Substitutions in a minibinder against a Sphingomonadales host attachment protein

The starting design was a 74-residue helical minibinder that lay with its third helix against a host attachment protein from Sphingomonadales, or possibly one domain of it.

Target sequence: MTLDHDTLVLVADGRKALFLRNHGDAQRIDLRTVAHQEREDRKDSDIKTAPAGQSPAPAGTGLGGGTMSEADFHQQEEDRFAKDLAEKVNAMALAKEFEALMVIAPARTMGVLRPLWHKEVTARLTGELVKDMTGRPIPDIEALLAGEAAPPA

Starting binder sequence: SDPFEDIFLEIGERMVKNKVSSEEEFQLYIKEAERRLGKVVDPEEDPEYLEKFEHHMRIALEYARIMAERRANQ

Backbone model:
Amino acid sequence: MTLDHDTLVLVADGRKALFLRNHGDAQRIDLRTVAHQEREDRKDSDIKTAPAGQSPAPAGTGLGGGTMSEADFHQQEEDRFAKDLAEKVNAMALAKEFEALMVIAPARTMGVLRPLWHKEVTARLTGELVKDMTGRPIPDIEALLAGEAAPPA
Amino acid sequence: SDPFEDIFLEIGERMVKNKVSSEEEFQLYIKEAERRLGKVVDPEEDPEYLEKFEHHMRIALEYARIMAERRANQ
Repeated sequence: MTLDHDTLVLVADGRKALFLRNHGDAQRIDLRTVAHQEREDRKDSDIKTAPAGQSPAPAGTGLGGGTMSEADFHQQEEDRFAKDLAEKVNAMALAKEFEALMVIAPARTMGVLRPLWHKEVTARLTGELVKDMTGRPIPDIEALLAGEAAPPA
Repeated sequence: SDPFEDIFLEIGERMVKNKVSSEEEFQLYIKEAERRLGKVVDPEEDPEYLEKFEHHMRIALEYARIMAERRANQ
């Protein structure tokens, strides 16, 4: 696994993403932040649209979509965030904003991203690491990519 | 073979070629994509129609915005 100069590194989880570029090369990694993205807060919009949590339900079961359980809502938000990330990265690949991509994300985020990649992203994908690194300082991310971190669990 | 992907890729390329950078112009191209999709996809027969439409629309719009910013920074 090599991290060539100008490789785009996406470090993401269910609420945050960091876009980094390697200003160094495979032997001397030098990651610098070029963008970040945070989950949009759509909870207030859903609550205001359907106070007390219910949209009109379809006939039959009587339980419409849009269940308002907190666990289901948070899962939908994380999945929507990952979908938004995939859409942005797909657009960047179409615009040729990068020629090499490394993705670092926990399993759930990675699982949502993988089926959503456009072929232009897949063609540029040089590696994936299933790790939650968005809360770590950049030197820790550099060490992981240089092979100093423990192998993935 | 995916009409959403094919139509929105073409629409995105046209927005870039025509140097579209305003939201009003973006919306005209999105309406054209919707019209073309209506000829090959029946919204009532695809329960994922809105999700697919929004997904591919957002890719095309972001692509066009990236290219417009690139031009403005030249």

All structures and binding effects were computed rather than measured, and may be mistaken.

Along binder helix 3, E51, H55, R58 and E62 met a charged patch formed by target K83, D84, E87 and K88. Binder I59, Y63, I66 and M67 covered a more hydrophobic stretch around target A91, M92, L94 and A95, and binder R70 paired with target E97. From helix 1, E5 hydrogen-bonded to target H118 and L9 rested on target L94.

The first mutant combined K31→A, at a helix 2 site without steady target contact, with E62→L, replacing a glutamate that paired with target K88 and touched A91. Predicted affinity increased, and this became the current lead. L62 lay against target E87 and K88, the binder shifted, and its R58 lost a salt bridge to target D84. Leucine may suit the aliphatic stems of those charged residues, although neither substitution was tested alone.

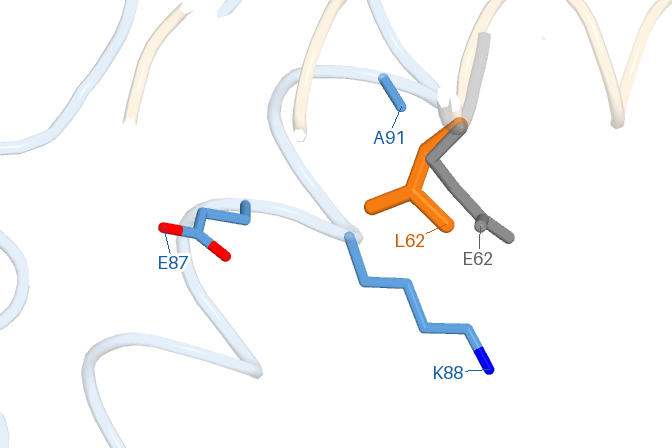
E62→L near target E87, K88 and A91, with the old binder overlaid on the new pose (old side chain gray, new orange, target blue). Here and below, any dashes link polar atoms that lie close in one sampled model; a bond that most other predictions lack is treated as absent in the text.

D6→S in helix 1 was then paired with I59→A. D6 had no stable partner, while I59 packed against target E87 and N90. The pair was predicted to be strongly deleterious, and no reliable binding pose emerged. Alanine may have left a cavity in the middle of the interface, though D6→S could have contributed.

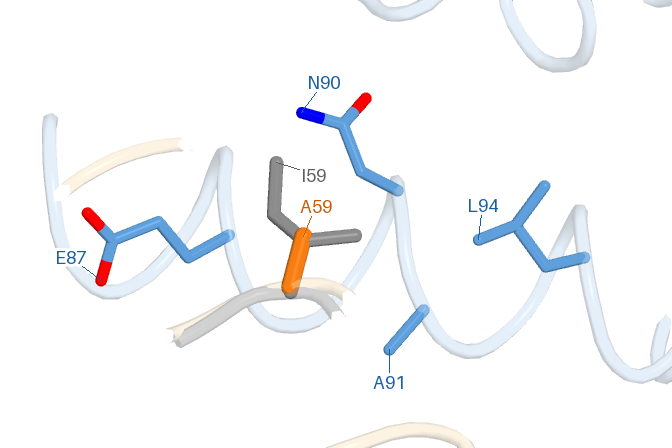
I59→A overlaid on the earlier pose, with target E87, N90, A91 and L94.

L37→I in helix 2 and M57→R in helix 3 changed residues that did not steadily contact the target. Predicted affinity was higher, and both were carried forward. Neither new side chain engaged the target, so the contacts did not explain the gain.

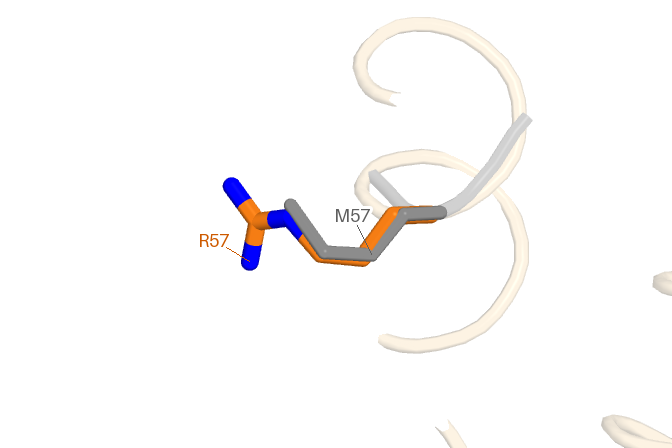
M57→R, with no target residue close enough to draw.

L9→H and M67→F replaced a leucine that grazed target L94, H118 and K119 and a methionine resting on target A95. Predicted affinity decreased sharply, and the current lead was retained. The mutant could not be placed with confidence. A polar ring beside target L94 or a rigid, bulky one against A95 may have fitted poorly.

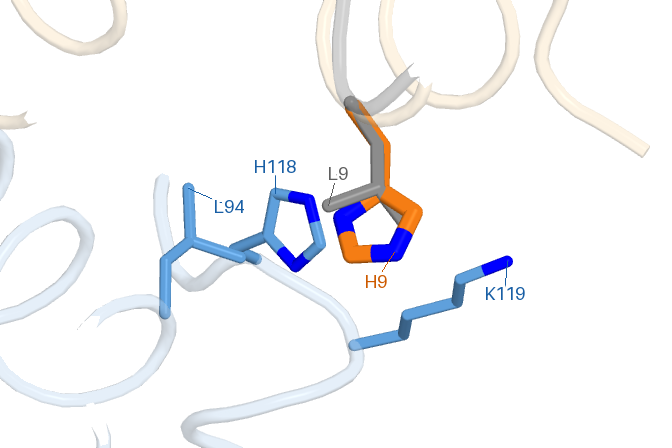
L9→H overlaid on the earlier pose, with target L94, H118 and K119.

Y63→S came with R70→Y. Y63 had covered target A91, L94 and A95, while R70 had bonded to the backbone of target A95 and formed a salt bridge with E97. The combination was predicted to be severely damaging, leaving no dependable pose. It removed both a broad packing surface and a complementary charge, and either loss could have been responsible.

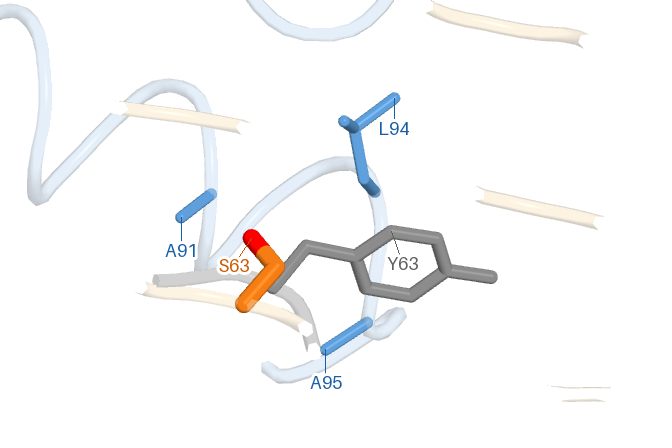
Y63→S overlaid on the earlier pose, with target A91, L94 and A95.

E5→R and R58→E each reversed a charge. E5 had touched target H118 and K119, hydrogen-bonding to the K119 backbone, and R58 had paired with target E87. Predicted affinity was far lower. In a shifted pose, R5 had no steady partner and E58 only brushed target E87. Binder D6 lost a salt bridge it had by then formed with target K119, and binder H55 stopped packing against target L116. Like-charge repulsion at both substituted sites was a plausible cause.

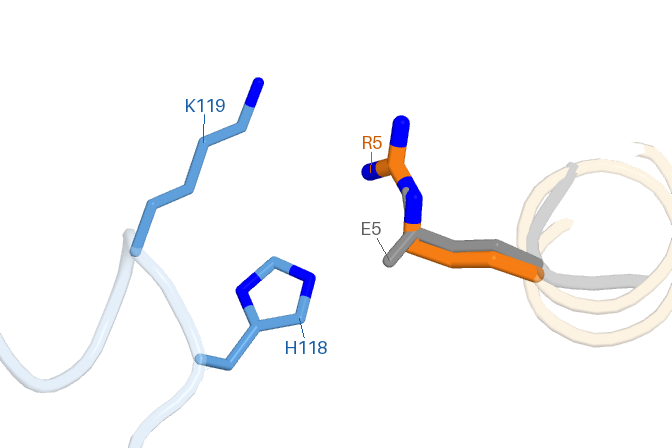
E5→R near target H118 and K119, with the old binder overlaid on the new pose.

L9→Y and R70→K altered the light contact with target L94, H118 and K119 and the polar links to target A95 and E97. Together they were predicted to be neutral and were not adopted. Y9 packed against target L94, while K70 reproduced the backbone hydrogen bond and salt bridge, suggesting that either long, positive side chain could serve there.

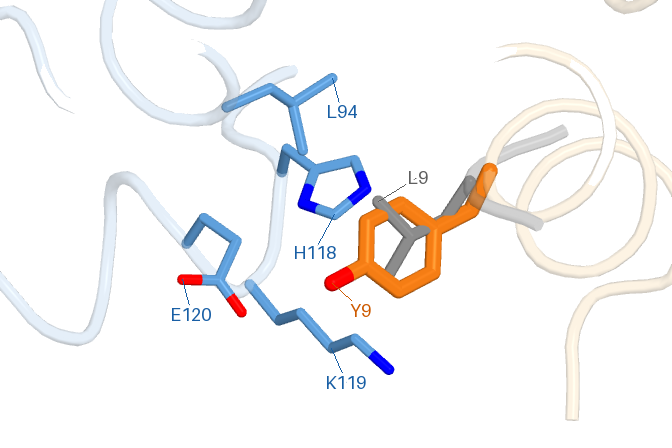
L9→Y beside target L94, H118, K119 and E120.

E48→D, in a loop without stable target contact, accompanied H55→F. H55 had packed against target K83, E87 and L116, with hydrogen bonds to E87 and the L116 backbone. Predicted affinity was essentially unchanged, and the current lead stood. F55 lost the hydrogen bonds but kept the packing and added target A86, which may have compensated.

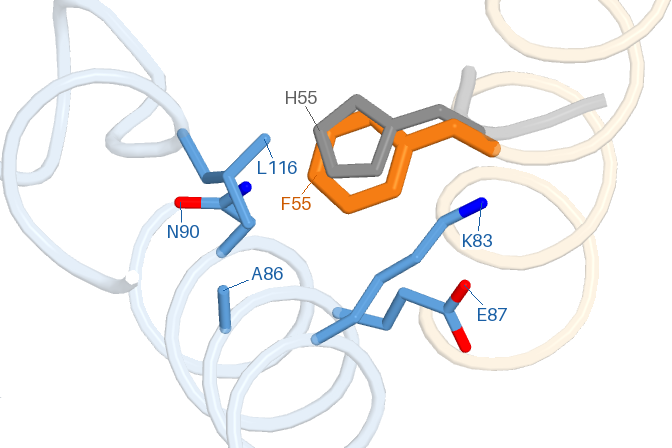
H55→F among target K83, A86, E87, N90 and L116.

I66→K alone replaced an isoleucine lying over target A91, M92, A95 and E97. It was predicted to be strongly deleterious. K66 kept those neighbors and even gained a salt bridge to target E97, but binder H55 lost its hold on target K83 and E87. The cost of placing a charge on a largely nonpolar patch probably outweighed the new ion pair.

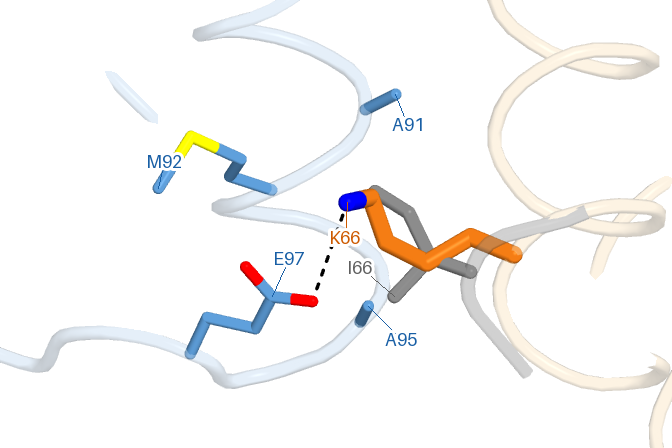
I66→K beside target A91, M92, A95 and E97.

I59→T, also made alone, changed the residue packed against target E87 and N90. The substitution was predicted to be beneficial and entered the current lead. T59 touched only target N90, and packing was lost between binder H55 and target K83 and between binder I66 and target E97. The contacts did not readily explain the gain, but threonine, branched like isoleucine yet smaller and polar, may have better suited these polar surroundings.

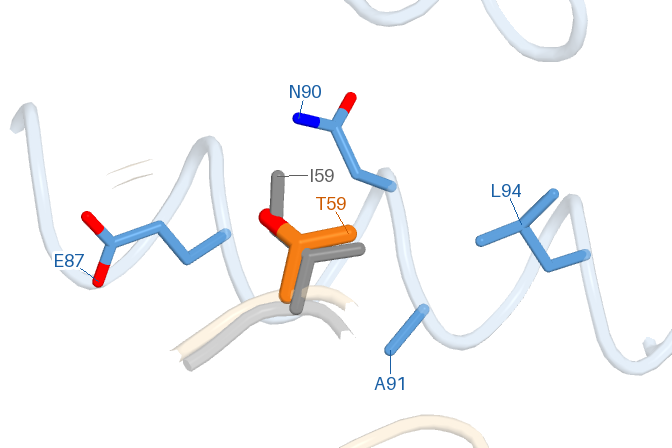
I59→T beside target E87, N90, A91 and L94.

E5→S and H55→Q replaced the glutamate at target H118 and K119 and the histidine bonded to target E87 and the L116 backbone. Predicted affinity was much lower. S5 hydrogen-bonded to target H118 but left K119, while Q55 kept only packing against target E87. Binder T59 gained contact with target A91, apparently too little to offset the lost reach to L116 and K119.

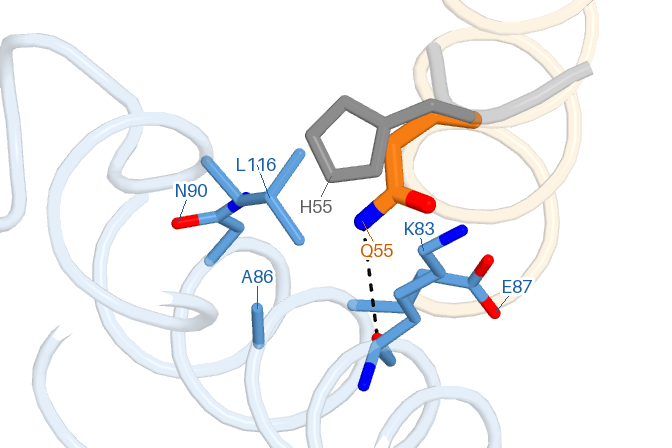
H55→Q among target K83, A86, E87, N90 and L116.

H55→F, at the contact with target E87 and L116, was next combined with M67→A, which shortened the side chain on target A95. Predicted affinity decreased. F55 packed against target K83, A86, E87 and L116, and binder I66 regained target E97, but A67 had no lasting contact. Because H55→F had been tolerated in an earlier background, the lost methionine packing was the likelier cause.

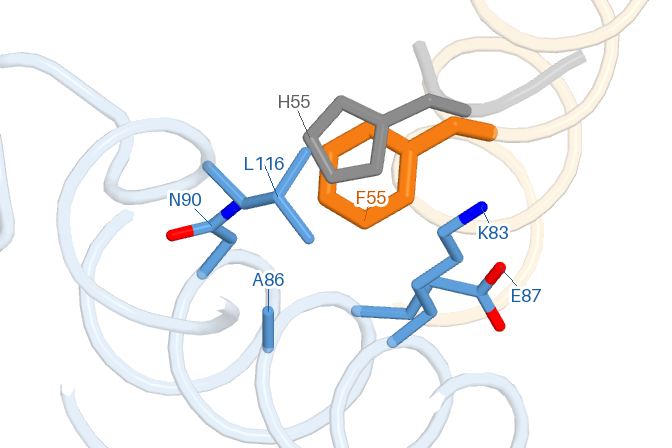
H55→F with target K83, A86, E87, N90 and L116 drawn around it.

E5→Y and E51→A replaced the glutamate bonded to the target K119 backbone and the one paired with target K83. The pair was predicted to be highly damaging. Y5 lay against target L94 and H118, A51 had no steady partner, and binder D6 lost target K119. Added packing by binder L9 on target L94 and binder I66 on target E97 seemingly could not replace the polar links to these target lysines.

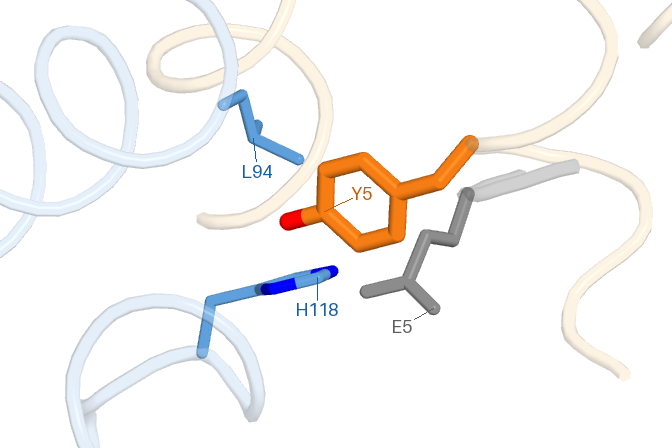
E5→Y near target L94 and H118, with the old binder overlaid on the new pose.

I66→M and M67→I swapped neighbors, the former lying on target A91, M92 and A95 and the latter on A95. The swap was predicted to be tolerated, without a clear gain, and was not kept. M66 covered target A91 and M92, I67 held A95, and binder L9 settled against target H118. Similar hydrophobic coverage probably accounted for the similar result.

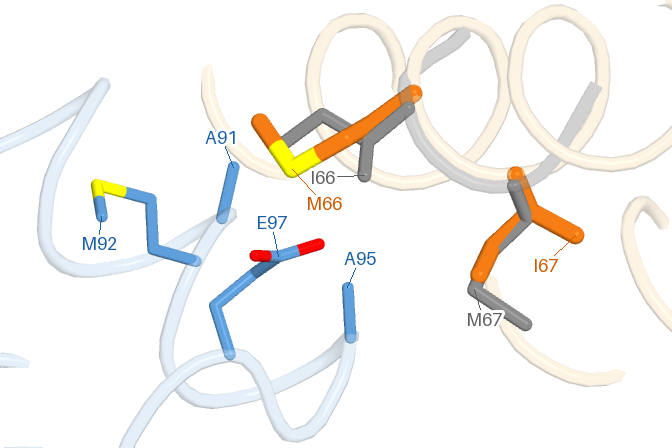
I66→M and M67→I beside target A91, M92, A95 and E97.

E5→R, at target H118 and K119, was tried with M67→Q, at target A95. A large decrease in predicted affinity followed. Q67 still touched target A95 and R5 touched H118, but the arginine sat near the positive charge of target K119, whose salt bridge to binder D6 disappeared. Repulsion was a likely factor, although the more polar glutamine may also have carried a cost.

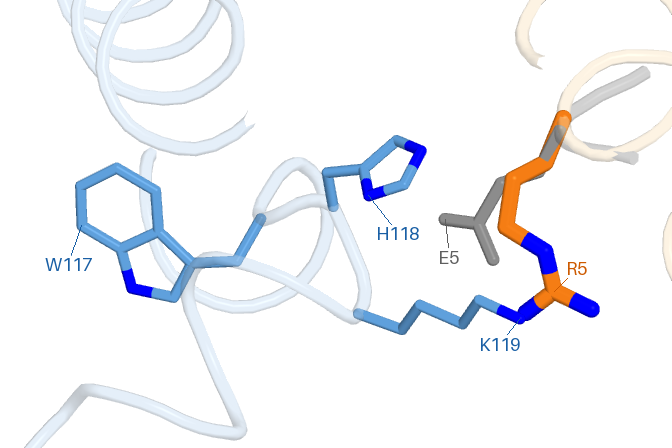
E5→R beside target W117, H118 and K119.

T59→M and L62→E changed the residues touching target N90 and E87, respectively. The combination was predicted to be strongly deleterious, and the binder's placement became uncertain. Methionine may have been too long for this central site, and restoring the original glutamate may have added to the loss.

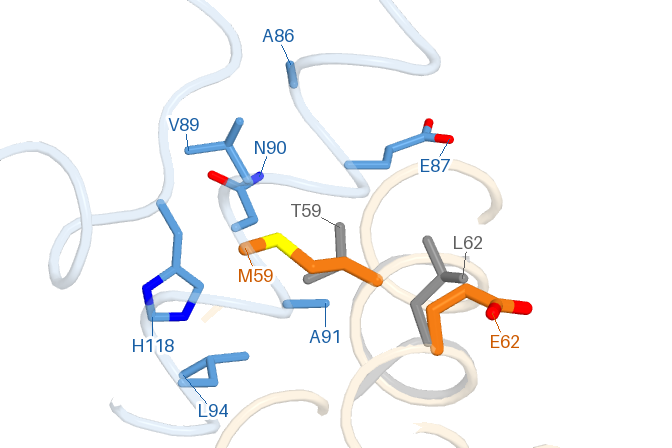
T59→M and L62→E overlaid on the earlier pose, with target residues including E87, N90, A91 and L94.

E5→R and H55→Y replaced the residues hydrogen-bonded to the target backbone at K119 and L116, the histidine also bonding to target E87. Predicted affinity was far below that of the current lead, with no convincing pose. Arginine may again have been repelled by target K119, and the tyrosine hydroxyl may have lacked room where phenylalanine had fitted.

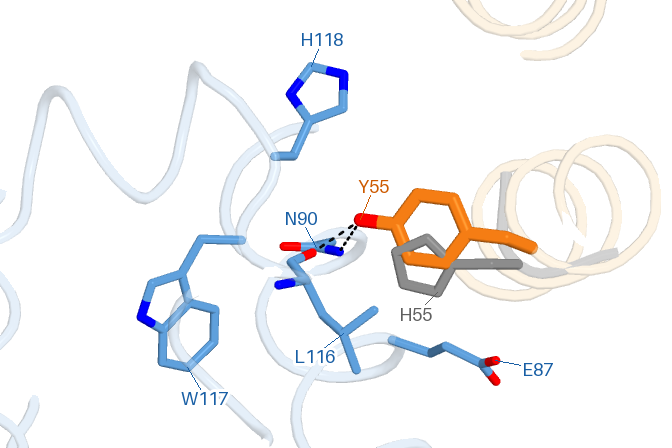
H55→Y among target E87, N90, L116, W117 and H118.

H55→F and L62→E changed residues that both touched target E87, with H55 also reaching L116. Predicted affinity was lower. F55 packed against target A86, E87 and L116, and binder I66 regained target E97. E62 recovered its salt bridge to target K88 and its contact with A91, but binder R65 now lay near the like charge of K88. In agreement with the first mutant, this suggested that leucine suited position 62 better than glutamate.

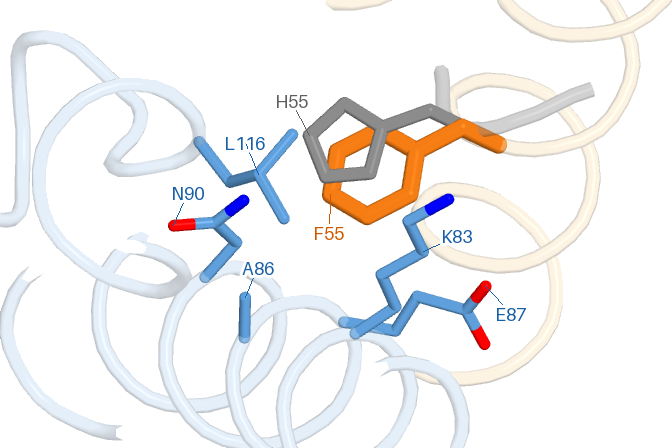
H55→F next to target K83, A86, E87, N90 and L116.

The best design overall carried K31→A, L37→I, M57→R, I59→T and E62→L. Its predicted affinity was far higher than that of the starting design, and its interface was modelled with confidence.

Final binder sequence: SDPFEDIFLEIGERMVKNKVSSEEEFQLYIAEAERRIGKVVDPEEDPEYLEKFEHHRRTALLYARIMAERRANQ

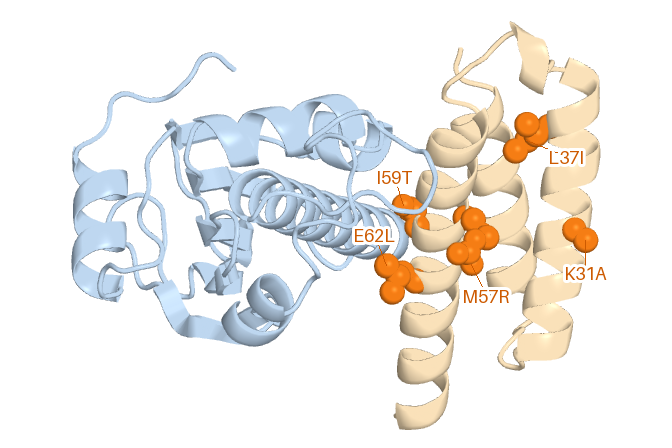
The final complex, with the target pale blue, the binder pale orange and side chains differing from the start as orange spheres.

Against this target, the predictions favored a helix with hydrophobic packing flanked by complementary charges. Binder Y63, I66 and M67 covered the target surface from A91 to A95, with isoleucine and methionine able to trade places at 66 and 67. Threonine was preferred at 59, facing target N90, and leucine apparently at 62. Around these, binder E51, R58 and R70 paired with target K83, E87 and E97, and lysine also served at 70. Histidine or phenylalanine at 55 spanned target E87 and L116, while acidic E5 and D6 engaged target K119.

The clearest thing to avoid was lysine at binder position 66, despite its salt bridge. With less certainty, because the substitutions came in pairs, the predictions also disfavored replacing E5 with arginine, serine or tyrosine, putting alanine or methionine at 59, truncating Y63 or M67, and removing or reversing the flanking charges.